# Nanobody mutations against a Streptomyces antibiotic biosynthesis monooxygenase

The target was an antibiotic biosynthesis monooxygenase from Streptomyces sp. MNU77. The site comprised part of its β-sheet, including the strand near the C-terminus, and the adjoining helical surface. The binder was a 121-residue nanobody, numbered here sequentially along its chain. All structures and effects were computed, and none was measured.

Target sequence: MIIVAGTLTFPPERRDDFHAGFAPMRAATLAEPGCLEYAAYSDLESPGTFFVYERWADGSALAAHEASSHMKDFRATVRDLGVTAVLTRRFSCAPESTD

Starting nanobody: QVQLVESGGGLVQAGGSLRLSCAASGFTFSYGIVAWYRQAPGKEREWVAAIIVQYDITRYADSVKGRFTISRDNAKNTVYLQMNSLKPEDTAVYYCNVRRLIGIGRIKDYWGQGTQVTVSA

Modelled complex:
């Protein structure tokens, strides 16, 4: 299982535009085989910063996502919104056994 | 352990070109932000250019747009700054910087020692 997590930073005035662009990206990504979670959350103290959290079943699912047309479109959106930082990373993980 | 080594600085006449290199060891350029900064004597260090690695997005300070190009060569694990149409105002020590996530909520900056660029009128 792979988690992708970290932050994207935009000019603060583009916050609503990011939210609008992220919604269809999230919907398309959640429909992909092996996508377990895909979300973004606003930073409480930095209005242009979003924490992105993704969870993928395996590396093949994540590779297919990165090659998808909606990811290509989303990269263009992120560029057009004037992104200043992308600080995300992949983590190999397993959840603790719970029930 | 990440180490950054800059090279390619020197003396050049105004209108000339130089290509700076930043060679990395201890990681590959697969994530993070690689940037060039410069510092002239008696001035604060200023940002020049950056590449956001995962998105392959380049950004430039207004003072260098159209003249400077940042690029990377993954086979050599090296990032470049091609500097064209150099001006005396570009005279500075140029530093390579890598900013990367080293854990959730933990960001680290790595700096090289710098390379001198001198542009004569």
């Amino acid at each position: 299982m792979i988690i992708v997590a970290g932050t994207l930073t935009f000019p603060p005035e583009r916050r609503d535009d990011f939210h609008a662009g992220f919604a269809p990206m999230r919907a398309a990504t959640l429909a992909e085989p092996g996508c377990l979670e895909y979300a973004a959350y606003s930073d409480l103290e930095s209005p242009g910063t979003f924490f992105v959290y993704e969870r993928w079943a395996d590396g093949s699912a994540l590779a297919a996502h990165e090659a998808s047309s909606h990811m290509k479109d989303f990269r263009a959106t992120v560029r057009d919104l004037g992104v200043t930082a992308v600080l995300t990373r992949r983590f190999s993980c397993a959840p603790e056994s719970t029930d | 352990q990440v180490q950054l080594v800059e090279s390619g600085g020197g003396l050049v006449q105004a209108g000339g070109s130089l290509r700076l290199s930043c060679a990395a060891s201890g990681f590959t350029f697969s994530y993070g932000i690689v940037a060039w900064y410069r510092q002239a004597p008696g001035k604060e260090r200023e940002w020049v250019a950056a590449i956001i690695v995962q998105y392959d997005i380049t950004r430039y300070a207004d003072s260098v747009k159209g003249r400077f190009t940042i690029s990377r060569d993954n086979a050599k694990n090296t990032v470049y700054l091609q500097m064209n149409s150099l001006k005396p105002e570009d005279t500075a020590v140029y530093y390579c910087n890598v900013r990367r996530l080293i854990g959730i909520g933990r960001i680290k900056d790595y700096w090289g020692q710098g390379t001198q660029v001198t542009v004569s009128a």

Each trial was compared with the reference, meaning the best design up to that point. All mutations were in the binder.

## CDR2 and the helix–strand surface

In trial 1, the binder carrying I52L and Y55F was predicted to bind like the reference, which stayed in place. Leu52 preserved the packing of Ile52 along target residues Val83 to Val86. Phe55, like the tyrosine, lay against target Arg75, Val78 and Val86, and it also reached Leu8 and Met71. This largely nonpolar patch apparently did not need the hydroxyl. Elsewhere, binder Tyr31 gained contact with target Arg90 but lost its hydrogen bond to Arg89.

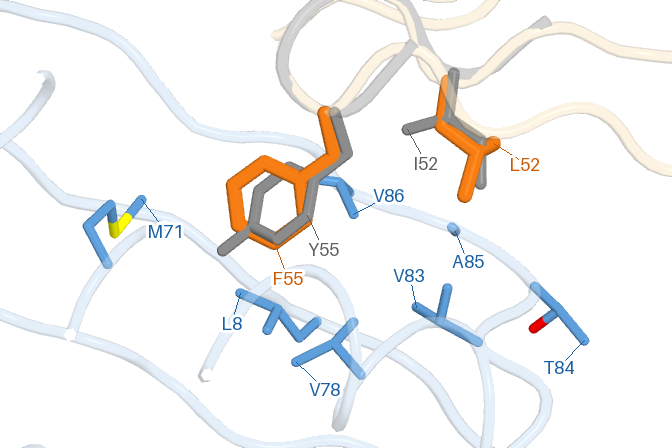
Y55F and I52L near target Met71, Val78 and Val83 to Val86, with old side chains gray, new ones orange and target residues blue. Only one of the repeated predictions is pictured each time, with dashes for its possible hydrogen bonds; the text counts only contacts that most of the models share.

In trial 2, Y55I with R59D made predicted binding deteriorate sharply. The variant could not be placed reliably on the target. The mutations removed the ring from the patch around target Val78 and reversed the charge of a residue that had rested on target Thr84, and either could have been responsible.

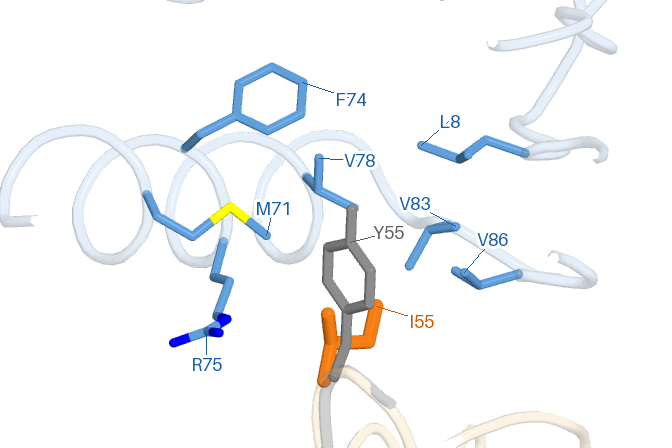
Y55I among target Met71, Phe74, Arg75, Val78 and Val86.

Trial 3 tested Y31W and Y55R, and predicted affinity worsened greatly. No dependable complex emerged. Tryptophan lacked the hydroxyl of Tyr31, which had hydrogen-bonded to target Arg89, while Arg55 would have brought a positive charge beside target Arg75, a plausible source of repulsion.

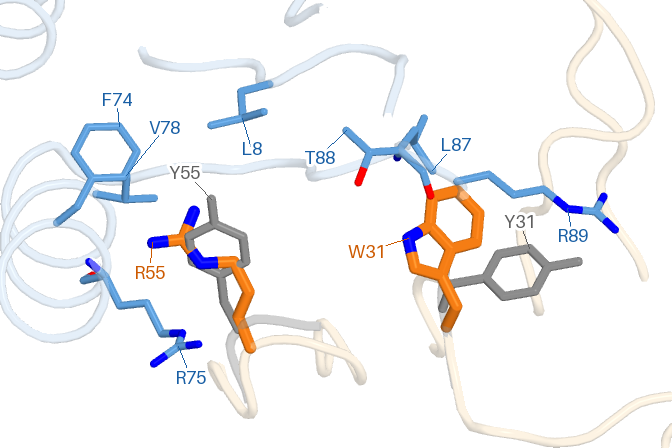
Y55R and Y31W overlaid on the reference pose, near target Arg75, Val78 and Arg89.

## The loops along the target strand

Predicted binding after I33P and L101I, in trial 4, was much weaker. Ile33 had packed against target Ala85 and Leu87, and Leu101 had touched Thr88 and Arg89 while hydrogen-bonding to the latter through its backbone. Proline and a β-branched residue both restrict the main chain, which may explain why the binding geometry became uncertain.

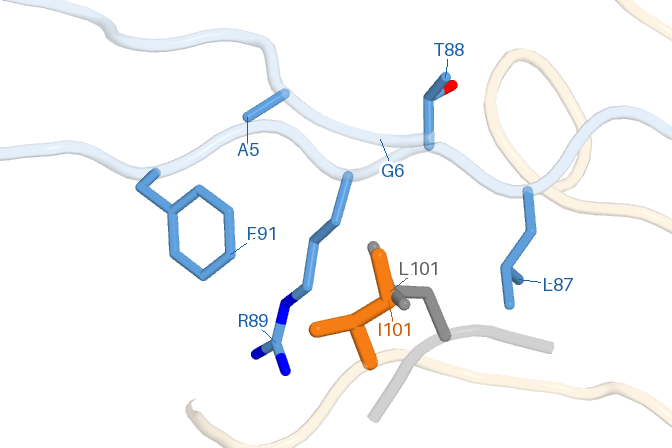
L101I beside target Leu87, Thr88 and Arg89.

Under Y31Q and I52P, in trial 5, computed affinity fell steeply. The variant had no well-defined position on the target. It gave up both the ring against target Arg89 and the isoleucine along Val83 to Val86, and the two effects could not be separated.

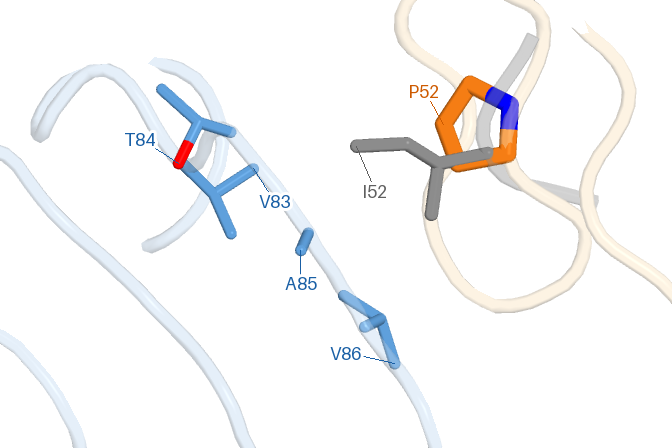
I52P overlaid on the reference pose, beside target Val83 to Val86.

With R99W and L101Q, the binder in trial 6 was predicted to bind far worse than the reference. Arg99 had lain against target Leu87, and Leu101 against Thr88 and Arg89. A bulky ring and a polar amide may have fitted this stretch poorly, but the model was too uncertain to show how.

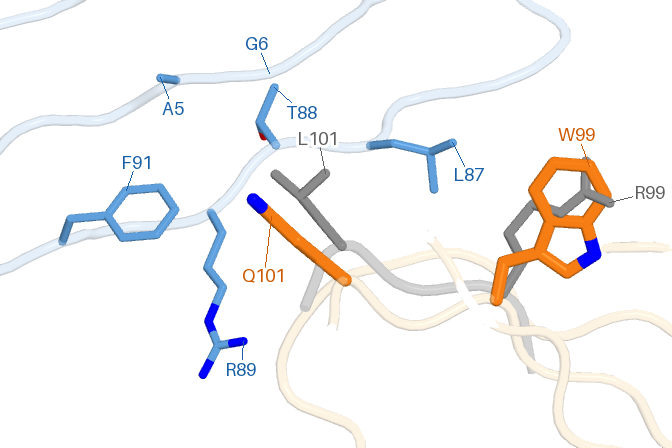
L101Q and R99W overlaid on the reference pose, near target Leu87 to Arg89.

## The margins and the central strand

For I57L with I104M, in trial 7, the prediction was a large loss of binding. Ile57 had contacted target Arg79, and Ile104 target Phe91. Both replacements were conservative, yet no credible pose was found, and the earlier contacts did not explain why.

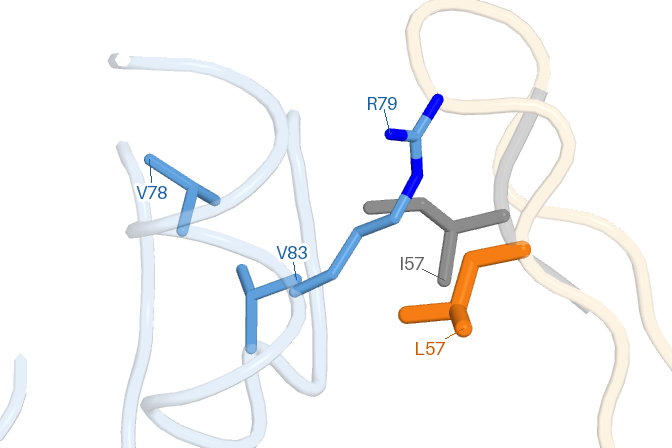
I57L near target Val78, Arg79 and Val83.

Trial 8 introduced I33V and I104L, and predicted affinity was maintained. The shorter Val33 kept target Ala85 but lost Leu87, whereas Leu104 added Ala5 and Phe51 to the existing contact with Phe91. The two effects may have offset each other, and neither mutation was kept.

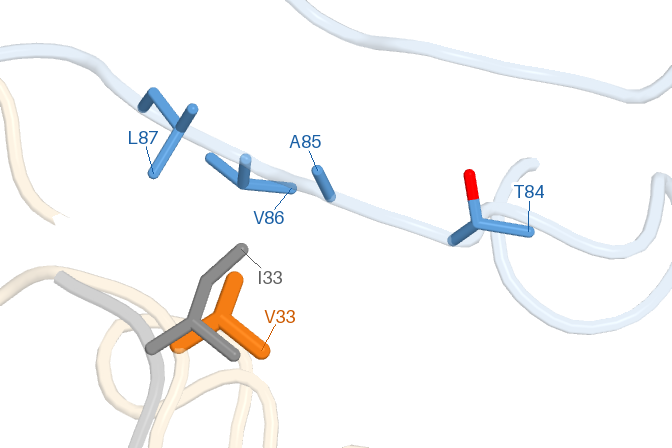
I33V facing target Thr84 to Leu87.

In trial 9, modelled binding after R59P and R100W was weaker. Pro59 lost the contact with target Thr84. Trp100 removed a positive charge close to target Arg89 but only grazed Leu87. Any relief of repulsion was apparently outweighed.

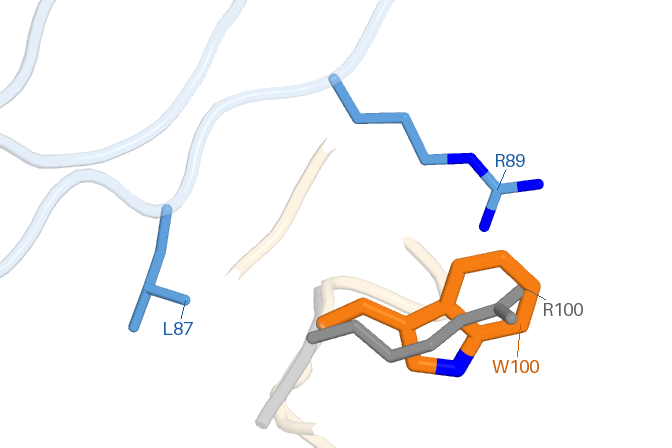
R100W near target Leu87 and Arg89.

Under I33L and Y55V, in trial 10, expected affinity declined. Leu33 only brushed target Thr84, Ala85 and Leu87, where isoleucine had packed against the latter two. Val55 retained target Arg75 and Val86 but lost Val78. Binder Gln54 gained contact with target Val86, and binder Tyr31 lost its hydrogen bond to Arg89. Looser packing was a plausible cause.

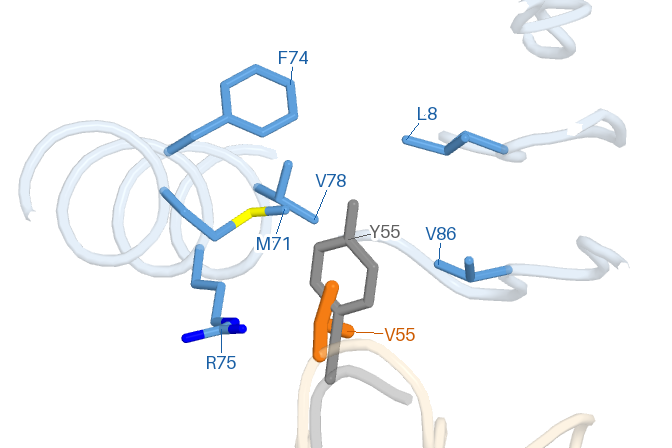
Y55V near target Arg75, Val78 and Val86.

## CDR1 and CDR2 between helix and strand

Carrying S30Y and Y31R, the binder in trial 11 was predicted to bind better, and it became the reference. Ser30 had made no stable contact, whereas Tyr30 packed against target Glu66 and hydrogen-bonded to it. Tyr31 had engaged only target Arg89. Arg31 formed a salt bridge with Glu66, lay against Val4 and Thr88 to Arg90, and made hydrogen bonds to Thr88, including one between backbones.

The new interactions with this acidic residue and the strand probably outweighed the proximity of Arg31 to the like-charged target Arg90, although neither mutation was tested alone. Binder Tyr55 also gained contact with target Phe74, while binder Arg59 left Thr84.

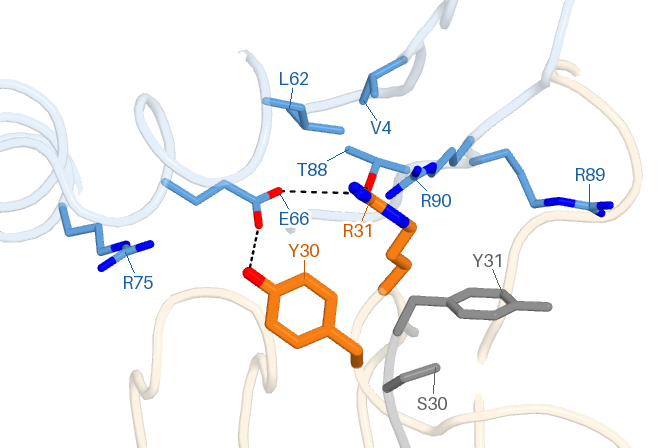
Y31R and S30Y near target Val4, Glu66 and Thr88 to Arg90.

In trial 12, I52W with R59L caused a severe drop in predicted binding. The complex was no longer modelled with confidence. Tryptophan may have been too large for the space Ile52 filled along target Val83 to Val86, and leucine could not reproduce the side-chain hydrogen bonding of Arg59, which in this reference bonded to the backbone of Val83.

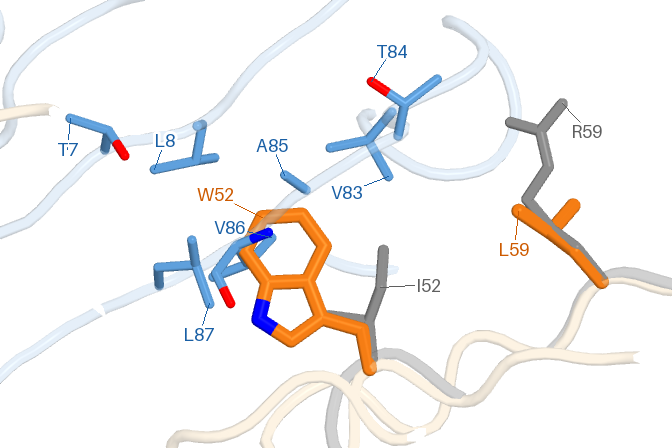
I52W and R59L overlaid on the reference pose, beside target Val83 to Leu87.

Trial 13 tested Q54L and Y55L, and predicted affinity improved, making this variant the reference. Leu54 gave up the hydrogen bond from Gln54 to target Thr88 and only skimmed Glu66, Val86 and Thr88. Leu55 lost the broad packing of the tyrosine on target Met71, Phe74, Arg75, Val78 and Val86, but made a backbone hydrogen bond to Arg75.

Binder Asp56 also gained a backbone hydrogen bond to target Arg75, and binder Ile57 packed against that residue. In CDR3, the backbone bond to target Arg89 passed from Leu101 to Ile102, and Arg100 no longer sat close to Arg89. Binder Ile52 lost target Thr84. The gain therefore seemed to reflect a resettling of the loops more than packing by either leucine.

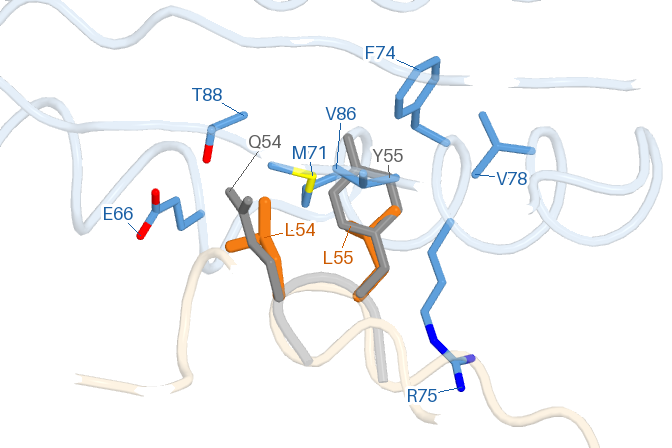
Y55L and Q54L near target Glu66, Arg75, Val78, Val86 and Thr88.

Computed binding after R31Y and I52L, in trial 14, was far weaker. The variant lacked a trustworthy pose. Restoring Tyr31 removed the salt bridge to target Glu66 and the arginine side chain lying along Thr88 to Arg90, while Leu52 replaced the isoleucine on Val83, Ala85 and Val86. Because I52L had been tolerated in trial 1, albeit in another background, the loss of Arg31 was the likelier cause.

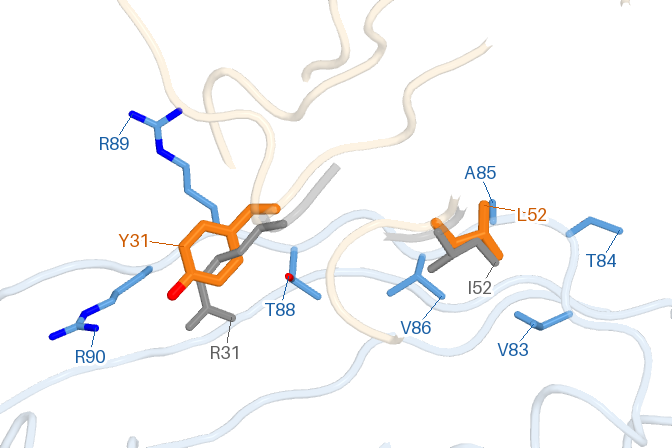
R31Y and I52L along target Val83 to Val86 and Thr88 to Arg90.

## CDR3 and the face of the sheet

Under R99K and R106K, in trial 15, predicted affinity barely moved, and the reference was retained. Lys99 touched target Leu87 more lightly than the arginine had, and position 106 made no lasting contact with either side chain. Both mutations preserved the positive charge.

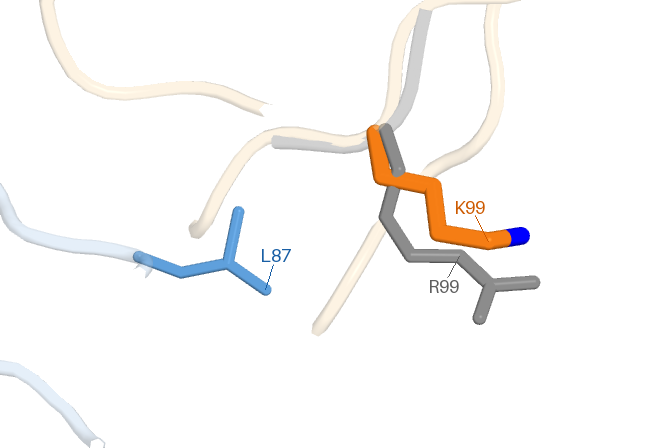
R99K beside target Leu87.

With R99K and I104W, the binder in trial 16 was expected to bind about as well as the reference, which again stood. Lys99 once more only grazed target Leu87. Trp104 kept the contacts that Ile104 now made with target Ala5 and Phe51 and added Phe91, so this nonpolar patch appeared to accommodate a larger ring without evident benefit.

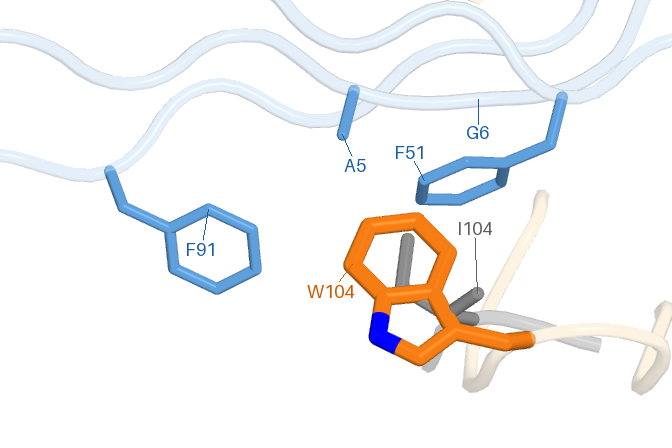
I104W against target Ala5, Phe51 and Phe91.

For I104W with R106K, in trial 17, predicted binding held steady, and neither mutation was adopted. Trp104 extended from target Ala5 and Phe51 to Arg89 and Phe91, while Lys106 had no steady contact. Binder Arg59 gained a hydrogen bond to the backbone of target Val83, but binder Leu101 lost Thr88 and Ile102 lost its backbone bond to Arg89. These exchanges may have cancelled out.

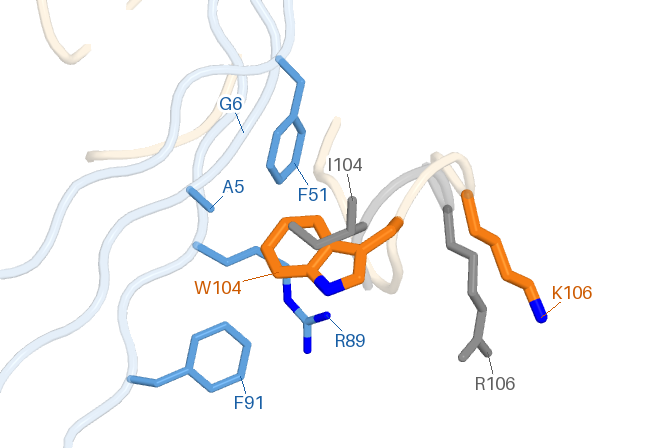
I104W and R106K, with target Ala5, Phe51, Arg89 and Phe91.

## The complete interface

The best design came from trial 13 and carried S30Y, Y31R, Q54L and Y55L. It was predicted to bind far better than the starting nanobody, with moderate confidence in the modelled interface.

Final nanobody: QVQLVESGGGLVQAGGSLRLSCAASGFTFYRGIVAWYRQAPGKEREWVAAIIVLLDITRYADSVKGRFTISRDNAKNTVYLQMNSLKPEDTAVYYCNVRRLIGIGRIKDYWGQGTQVTVSA

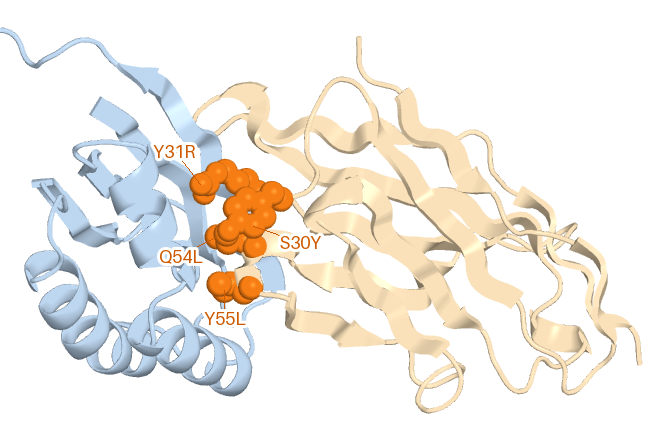
The final complex, with the target pale blue, the binder pale orange and side chains that differ from the start as orange spheres.

The predictions favored a binder that engaged target Glu66 with a hydrogen-bonding aromatic residue at position 30 and an arginine at 31, which also bonded to Thr88. Along target Val83 to Arg89, they favored medium-sized aliphatic side chains, namely Ile33, Ile52, Leu101 and Ile107, with a backbone hydrogen bond from CDR3 to Arg89. At target Arg75, they favored the Leu54 and Leu55 pair, with backbone bonds from positions 55 and 56 and packing by Ile57. Position 104 accepted isoleucine, leucine or tryptophan, and lysine could replace arginine at 99 and 106.

Because mutations came in pairs, the cautions are tentative. The predictions disfavored variants with proline at 33, 52 or 59, tryptophan at 52, a β-branched residue or arginine at 55, or a replacement for Leu101, as well as the one that gave up Arg31. Even the conservative pairing of I57L and I104M was poorly tolerated in the model.